Scientist: The target is a VapC family toxin of a type II toxin-antitoxin system, from Hymenobacter.

Target: MSPTLLDTDTLSLLLRQQPTVDSRAYEYMQVQGVLQFSIITYYESLSGLLYRDARQQLRQFQQLVALHEIVPLTTESVAISARIEADLRSRGQSIGPTDTLIAGIALANNLQLATNNTRHFSRIEGLQLVNWTQ

Starting binder: RRRDDDEDEELEEALLELFDEIFEIYYDPIHNNPDITPDERKELIISFFPFRRAFFRLLYAYFDR

Folding the sequences together gives this model.
């Protein structure tokens, strides 16, 4: 399995132990040793849990995250995200700003993206997609 | 009757505290052992995953979640 960045929805399914995502994550870790998700996904997951005051789920989120890798924003990844946004906007096909930032992180680090939102991310040339719900 | 809800909540909390204690067994060497090798770190992270899955599957089955 190739090096992979997990998007926010895939991480959420993993936290809830959806059987297919859970099995794919385990298989992935046998090869790659650690899960990777972006600083954007960390922000989205954390903000959602704090908003809902979901203290137990927040604890489990932070425990899982502490064992794995958070991939940061960099000047390089943001530049890639900006080019993606400009291209998509010129075609009337913008995807939300957090999605373009996630895509930039994946491309800058030569990671494929695990997502079930293939409609949005398929608009980005050069981004390899996998769907761990399947 | 009252046993069903209050006792279940207390038991579930105690089991989650046990999970937290077991989590520390994995977390501590990963983050606080300066001599841990990359392979040892990988094996701890990998082995925690099926433990977490088994624990929560049993917990959810017992509490009908």
């Amino acid at each position: 399995m190739s090096p992979t960045l997990l998007d926010t929805d895939t991480l959420s399914l993993l936290l809830r132990q959806q059987p297919t995502v859970d099995s794919r994550a385990y298989e992935y870790m046998q090869v790659q040793g650690v899960l990777q998700f972006s600083i954007i996904t960390y922000y989205e997951s954390l903000s959602g849990l704090l908003y809902r005051d979901a203290r137990q789920q927040l604890r489990q989120f932070q425990q899982l995250v502490a064992l794995h890798e958070i991939v940061p924003l960099t000047t390089e990844s943001v530049a890639i995200s900006a080019r993606i946004e400009a291209d998509l906007r010129s075609r009337g096909q913008s995807i939300g700003p957090t999605d373009t930032l996630i895509a930039g992180i994946a491309l800058a680090n030569n990671l494929q993206l695990a997502t079930n939102n293939t409609r949005h991310f398929s608009r980005i040339e050069g981004l390899q997609l996998v769907n761990w719900t399947q | 009757r009252r046993r069903d809800d209050d006792e279940d909540e207390e038991l579930e909390e105690a089991l989650l505290e046990l999970f937290d204690e077991i989590f520390e067994i994995y977390y501590d060497p990963i983050h606080n052992n300066p001599d841990i090798t990359p392979d040892e770190r990988k094996e701890l992270i990998i082995s925690f995953f099926p433990f977490r899955r088994a624990f929560f599957r049993l917990l959810y089955a017992y509490f009908d979640r």

Colleague: All structures and binding changes here are computed predictions, not measurements.

Scientist: The binder's K42 hydrogen-bonds to the backbone of target V31 and touches G33. What does K42A do?

Colleague: Predicted affinity increases, and this design becomes the parent. Alanine keeps only the G33 contact, while binder E12 and E13 gain salt bridges to target R55 and R59. A smaller side chain may let the binder settle better.

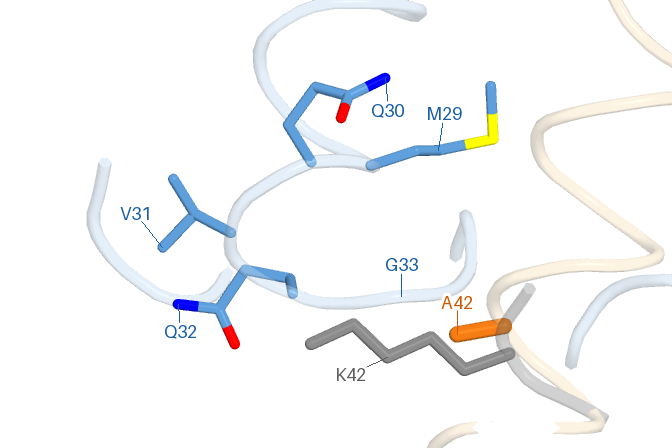
K42A near target V31 and G33, with the old side chain gray, the new one orange and target residues blue. Each close-up shows one of several predicted models, with close polar atoms joined by dashes; the text follows the consensus of the predictions, so the two can differ.

Scientist: And E13S+R41I? E13 pairs with target R55 and R59, and R41 bonds to the L67 backbone.

Colleague: Predicted affinity decreases sharply, and no reliable pose emerges. Losing either set of polar contacts could be responsible.

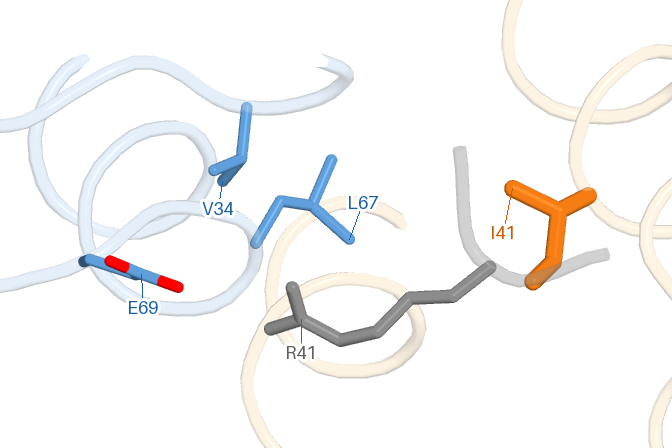
R41I overlaid on the parent's pose, near target V34, L67 and E69.

Scientist: In R3L+Y60G, R3 has no stable target contact, while Y60 bonds to the target's L15 backbone and touches R16, Q17, Q56 and Q57.

Colleague: The pair is predicted to strengthen binding greatly and is carried forward. L3 makes no lasting contact either, but G60's backbone hydrogen-bonds to target Q56. Removing the ring may allow a closer approach, though neither change is tested alone.

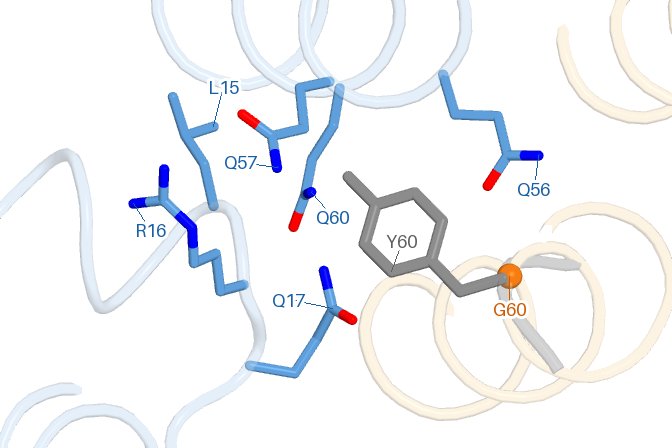
Y60G near target L15, Q17 and Q56.

Scientist: What about F56Y? That helix 2 ring rests against target Q56, R59 and Q60.

Colleague: It is expected to reduce affinity greatly. Tyrosine retains only Q60, and binder E12 and L16 lose hold of target R55. The added hydroxyl seems hard to accommodate in this parent.

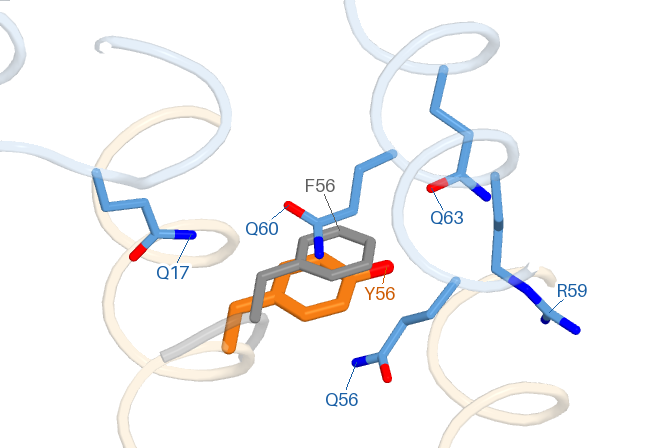
F56Y near target Q56, R59 and Q60.

Scientist: R53 touches target Q17 and forms a salt bridge with D22. How does R53S fare?

Colleague: It is predicted to impair binding. Serine hydrogen-bonds to D22 and binder R57 takes over the salt bridge, but F56 loses target R59. The substitutes apparently fall short here.

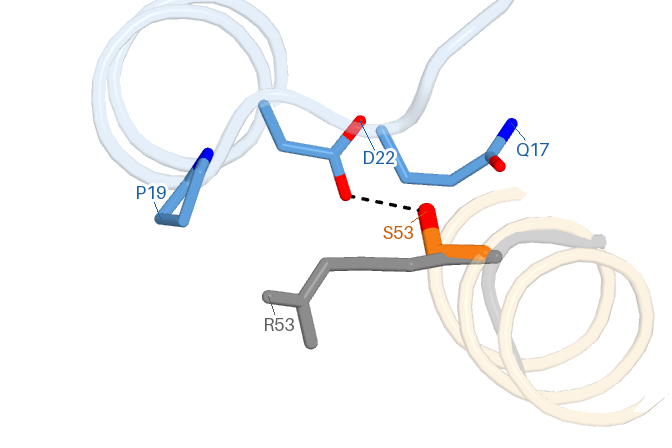
R53S near target Q17 and D22.

Scientist: And R53S+F56Y, altering both the D22 salt bridge and the ring against target Q56, R59 and Q60?

Colleague: Predicted affinity decreases, though less than with F56Y alone. S53 bonds to D22, and Y56 touches Q17, Q56 and Q60 and bonds to Q63. A partner for the hydroxyl may soften the cost.

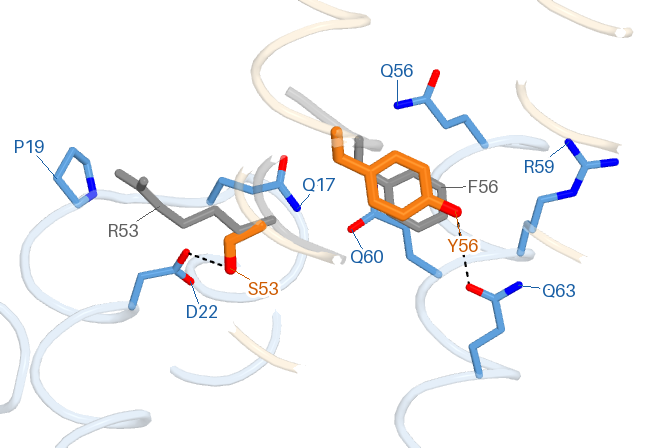
R53S+F56Y near target Q17, D22, Q60 and Q63.

Scientist: Next is L16Q+F56H+L59T. L16 lies against target R55 and R59, F56 against Q56, R59 and Q60, and L59 against Q56.

Colleague: This is predicted to weaken binding substantially. Q16 keeps only R59, H56 touches Q17 and Q60, and T59 loses steady contact. The carbon stretches of these polar target side chains probably prefer nonpolar neighbours.

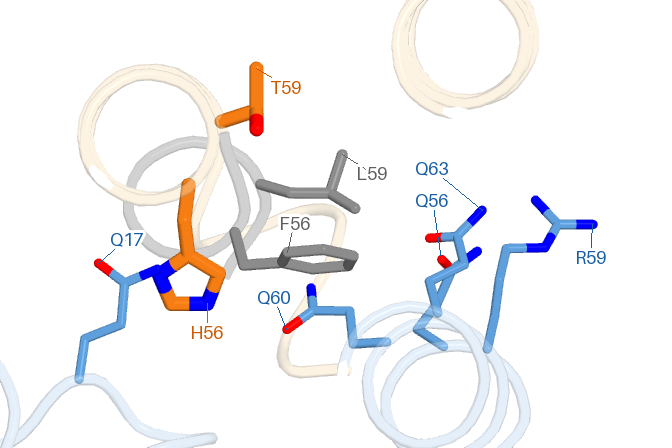
F56H+L59T near target Q56, R59 and Q60.

Scientist: What of R52Y+F56A+D64R? R52 pairs with target D22, bonds to Q60 and touches L64. F56 covers Q56, R59 and Q60, and D64 grazes Q56.

Colleague: Predicted affinity decreases steeply, with no trustworthy pose. Removing the central ring plausibly leaves a gap, but the other changes could contribute.

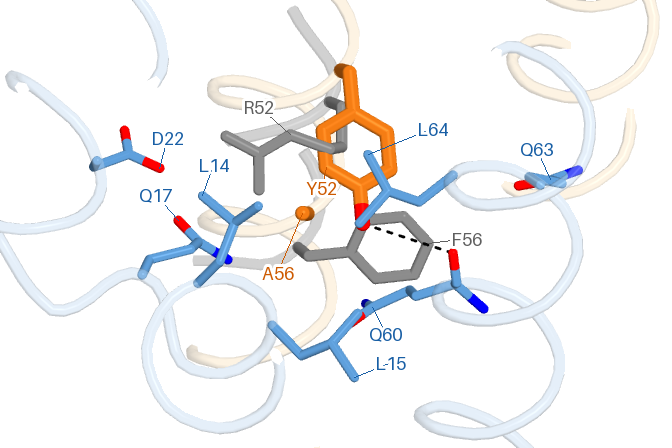
R52Y+F56A near target D22, Q60 and L64.

Scientist: Then E9M+D20M+D64Y. D20 pairs with target R59 and bonds to Q63, while E9 and D64 only brush R55 and Q56, respectively.

Colleague: A large decrease in affinity is predicted. M9 still brushes R55, M20 merely touches R59, and Y64 meets Q56, which loses its bond to binder G60. Removing three acids may suit this arginine-bearing face poorly.

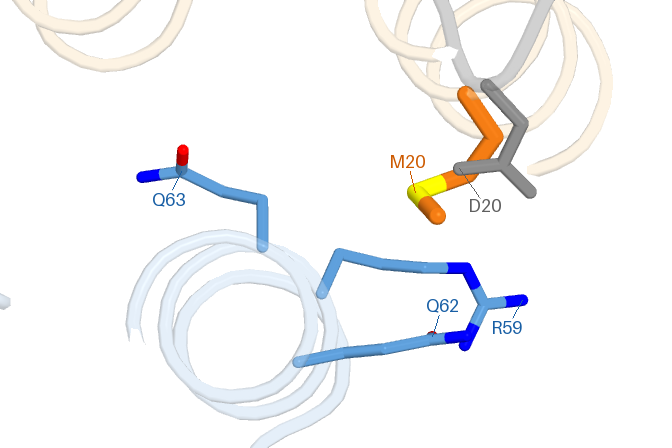
D20M near target R59 and Q63.

Scientist: How about E12D+L16N+F56L? E12 pairs with target R55 and bonds to Q56, beside L16 on R55 and R59 and F56 on Q56, R59 and Q60.

Colleague: It is expected to reduce affinity greatly. The pose shifts: D12 hardly reaches Q56, N16 bonds to Q56 and touches R59, and L56 has no stable contact. Reach and bulk seem to matter, even with charge preserved.

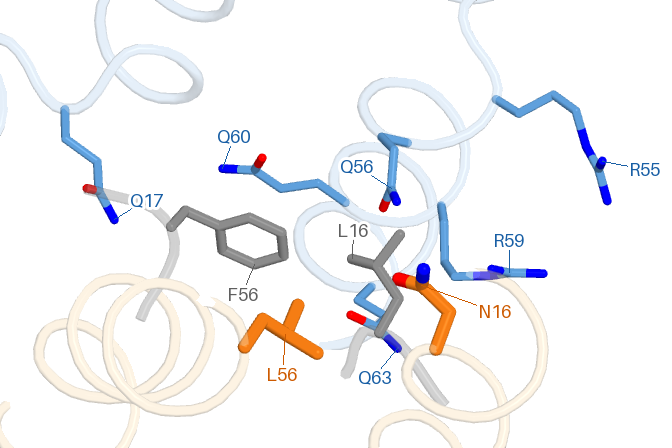
L16N+F56L near target R55, Q56 and R59.

Scientist: In E12S+I46M+F49Q, E12 holds target R55 and Q56, and I46 touches Y26, M29 and Q30. F49 nestles among L14, D22, A25, Y26, M29 and L64.

Colleague: This is predicted to impair binding severely, leaving no dependable pose. Glutamine in that largely hydrophobic pocket is a likely cause, though not an isolated one.

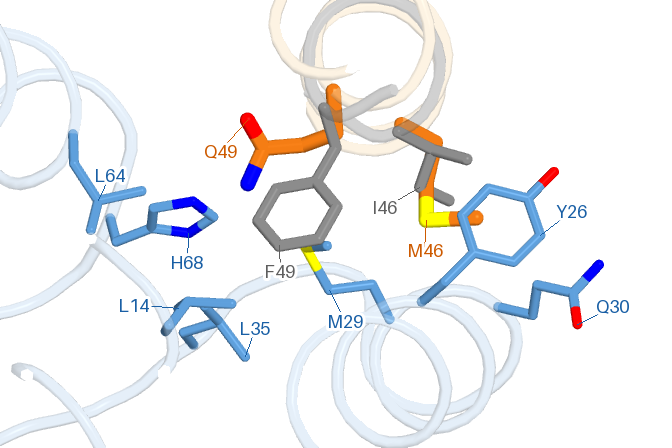
I46M+F49Q near target L14, Y26 and M29.

Scientist: And R52Q+R53S+D64N? Both arginines pair with target D22. R52 also contacts Q60 and L64, R53 touches Q17, and D64 skims Q56.

Colleague: Together they are predicted to improve binding, giving a new parent. Q52 touches Q60 and hydrogen-bonds to Q63, while S53 bonds to D22 and N64 to Q56. Since R53S alone is unfavorable, its effect may depend on these neutral partners, or they may outweigh it.

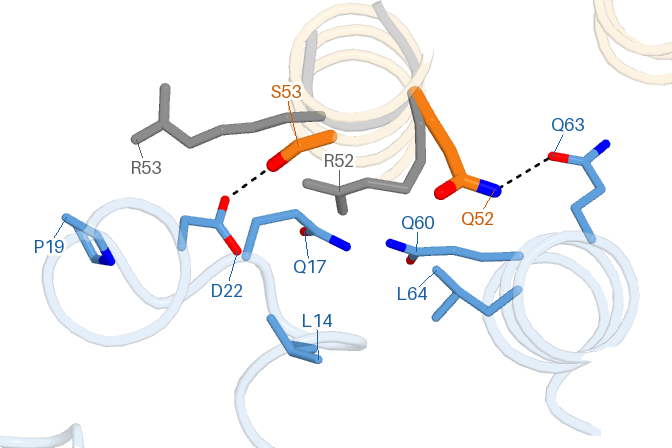
R52Q+R53S near target D22, Q60 and Q63.

Scientist: What does E17D+F56Y do in this parent? E17 grazes target R59, and F56 now touches Q56, R59, Q60 and Q63.

Colleague: Predicted affinity is about the same, so the parent stays. D17 pairs with R59, and Y56 keeps the ring's contacts and bonds to Q63. Binder N64 loses its bond to Q56, perhaps offsetting those gains.

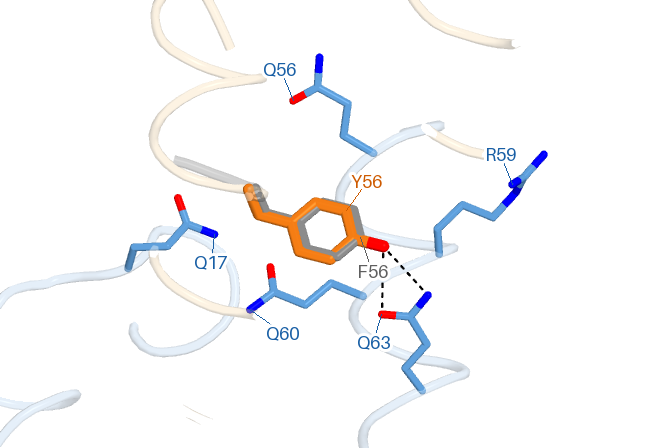
F56Y near target Q56, R59, Q60 and Q63.

Scientist: Consider A42K+Q52S. A42 touches target G33, and Q52 contacts Q60 and bonds to Q63.

Colleague: That is predicted to weaken binding. K42 adds a bond to the target's Q30 backbone, but S52 scarcely reaches Q60. Serine may be too short, and lysine already compares poorly with alanine in the starting binder.

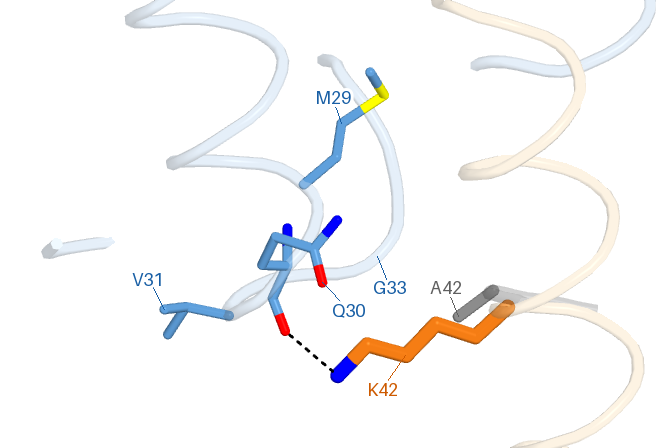
A42K near target Q30 and G33.

Scientist: And E9D+E17D+F56Y? E9 pairs with target R55, E17 skims R59, and F56 spans Q56, R59, Q60 and Q63.

Colleague: Affinity is expected to stay roughly level. D9 keeps its salt bridge, D17 gains one to R59, and Y56 adds the Q63 bond. Why the additions bring no gain is unclear from the contacts.

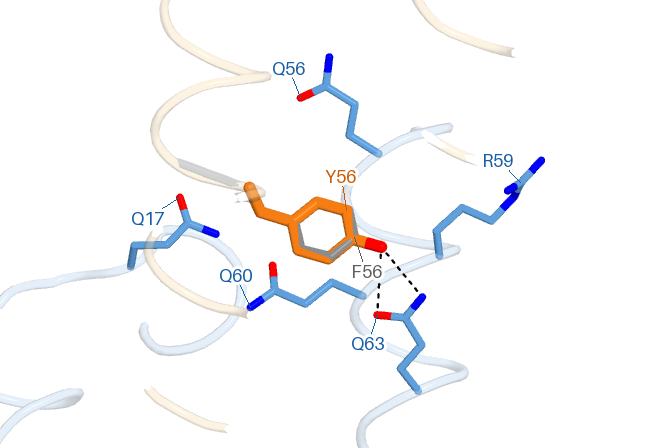
F56Y beside target R59, Q60 and Q63.

Scientist: In L18A+D20Q+F56Y, L18 has no steady target contact, D20 pairs with R59, and F56 has those same neighbours.

Colleague: Predicted affinity barely moves. A18 stays out of contact, and both Q20 and Y56 bond to target Q63. Binder E17 picks up a salt bridge to R59, possibly compensating for D20.

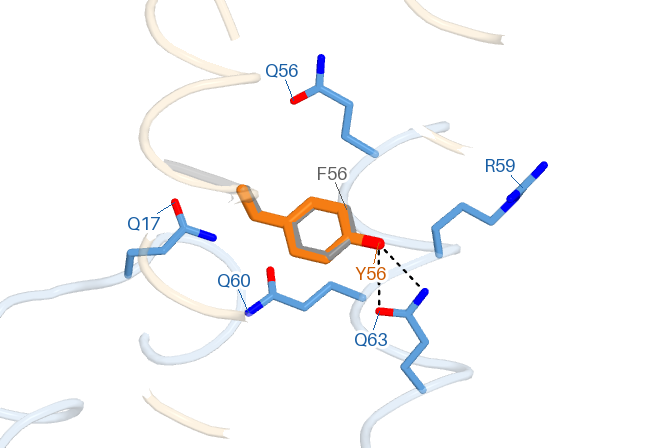
F56Y with target Q56, R59 and Q63.

Scientist: What about A42K+P50L+F56Y? A42 touches target G33, P50 touches Y26, and F56 covers Q56, R59, Q60 and Q63.

Colleague: It is expected to reduce affinity. K42 bonds to the Q30 backbone and L50 still meets Y26, but Y56 keeps only Q60. Binder E9 and L16 lose target R55, suggesting the helices seat less well.

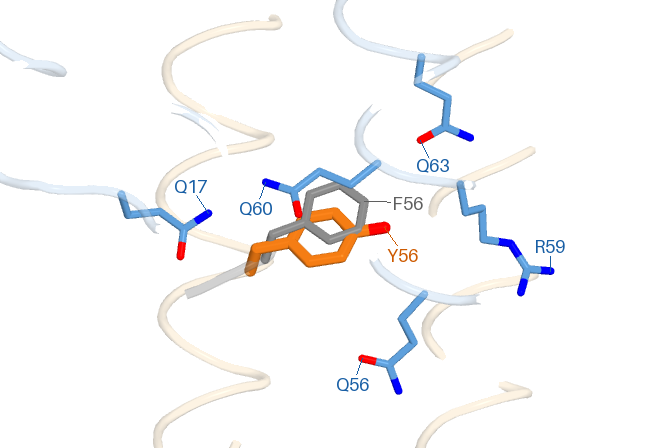
F56Y near target Q56, Q60 and Q63.

Scientist: And D20Q alone, at the residue that touches and pairs with target R59?

Colleague: Predicted affinity is essentially unchanged. Q20 bonds to target Q63, and binder L16 gains a backbone hydrogen bond with R59. This salt bridge appears replaceable.

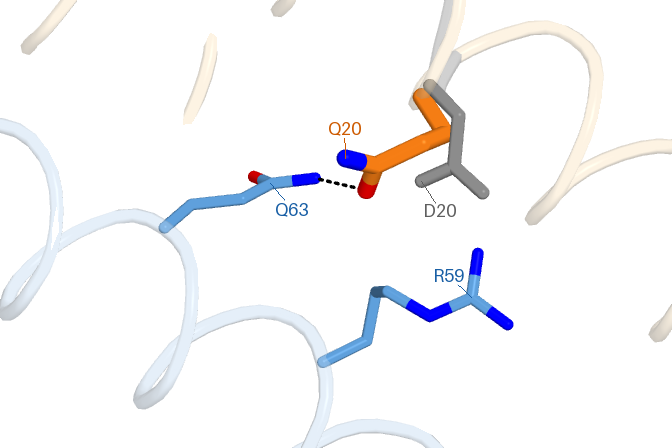
D20Q near target R59 and Q63.

Scientist: Which design is best overall?

Colleague: The one carrying R3L+K42A+R52Q+R53S+Y60G+D64N. Its interface is modelled with confidence, and it is predicted to bind far more strongly than the start.

Final binder: RRLDDDEDEELEEALLELFDEIFEIYYDPIHNNPDITPDERAELIISFFPFQSAFFRLLGAYFNR

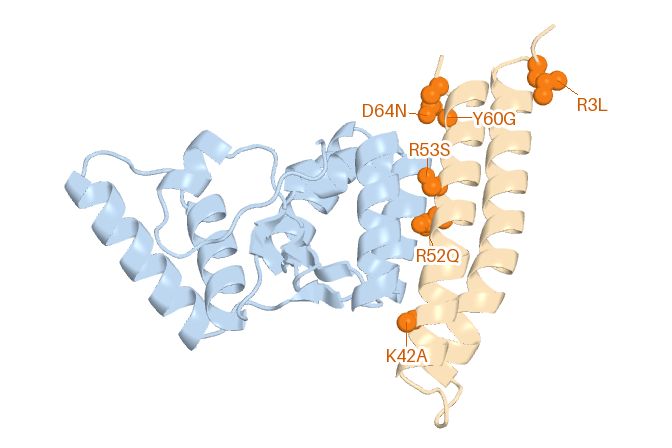
The final complex, with the target pale blue, the binder pale orange and side chains that differ from the start as orange spheres.

Scientist: So what does this target want from a binder?

Colleague: The predictions favor a hydrophobic centre with polar edges. Binder F49 fills the pocket around target L14, Y26 and M29, with I46 alongside. F19, F23, Y27, I45 and F48 cover the stretch from target Q63 to L67, though they are never varied. Position 56 suits an aromatic ring against target Q56, R59 and Q60. Phenylalanine is safest, as designs with tyrosine at best break even.

On helix 1, the acids E9, E12 and E13 and the nonpolar L16 face target R55 and R59, while position 20 accepts aspartate or glutamine. Alanine is favored at 42. Glycine at 60 and the neutral, hydrogen-bonding Q52, S53 and N64 are supported only in combination.

The predictions argue against lysine at 42, serine at 53 on its own, and combinations that strip several acids, shrink the ring at 56 or put polar residues at 16 or 49. An extra hydrogen bond or salt bridge does not by itself ensure higher predicted affinity.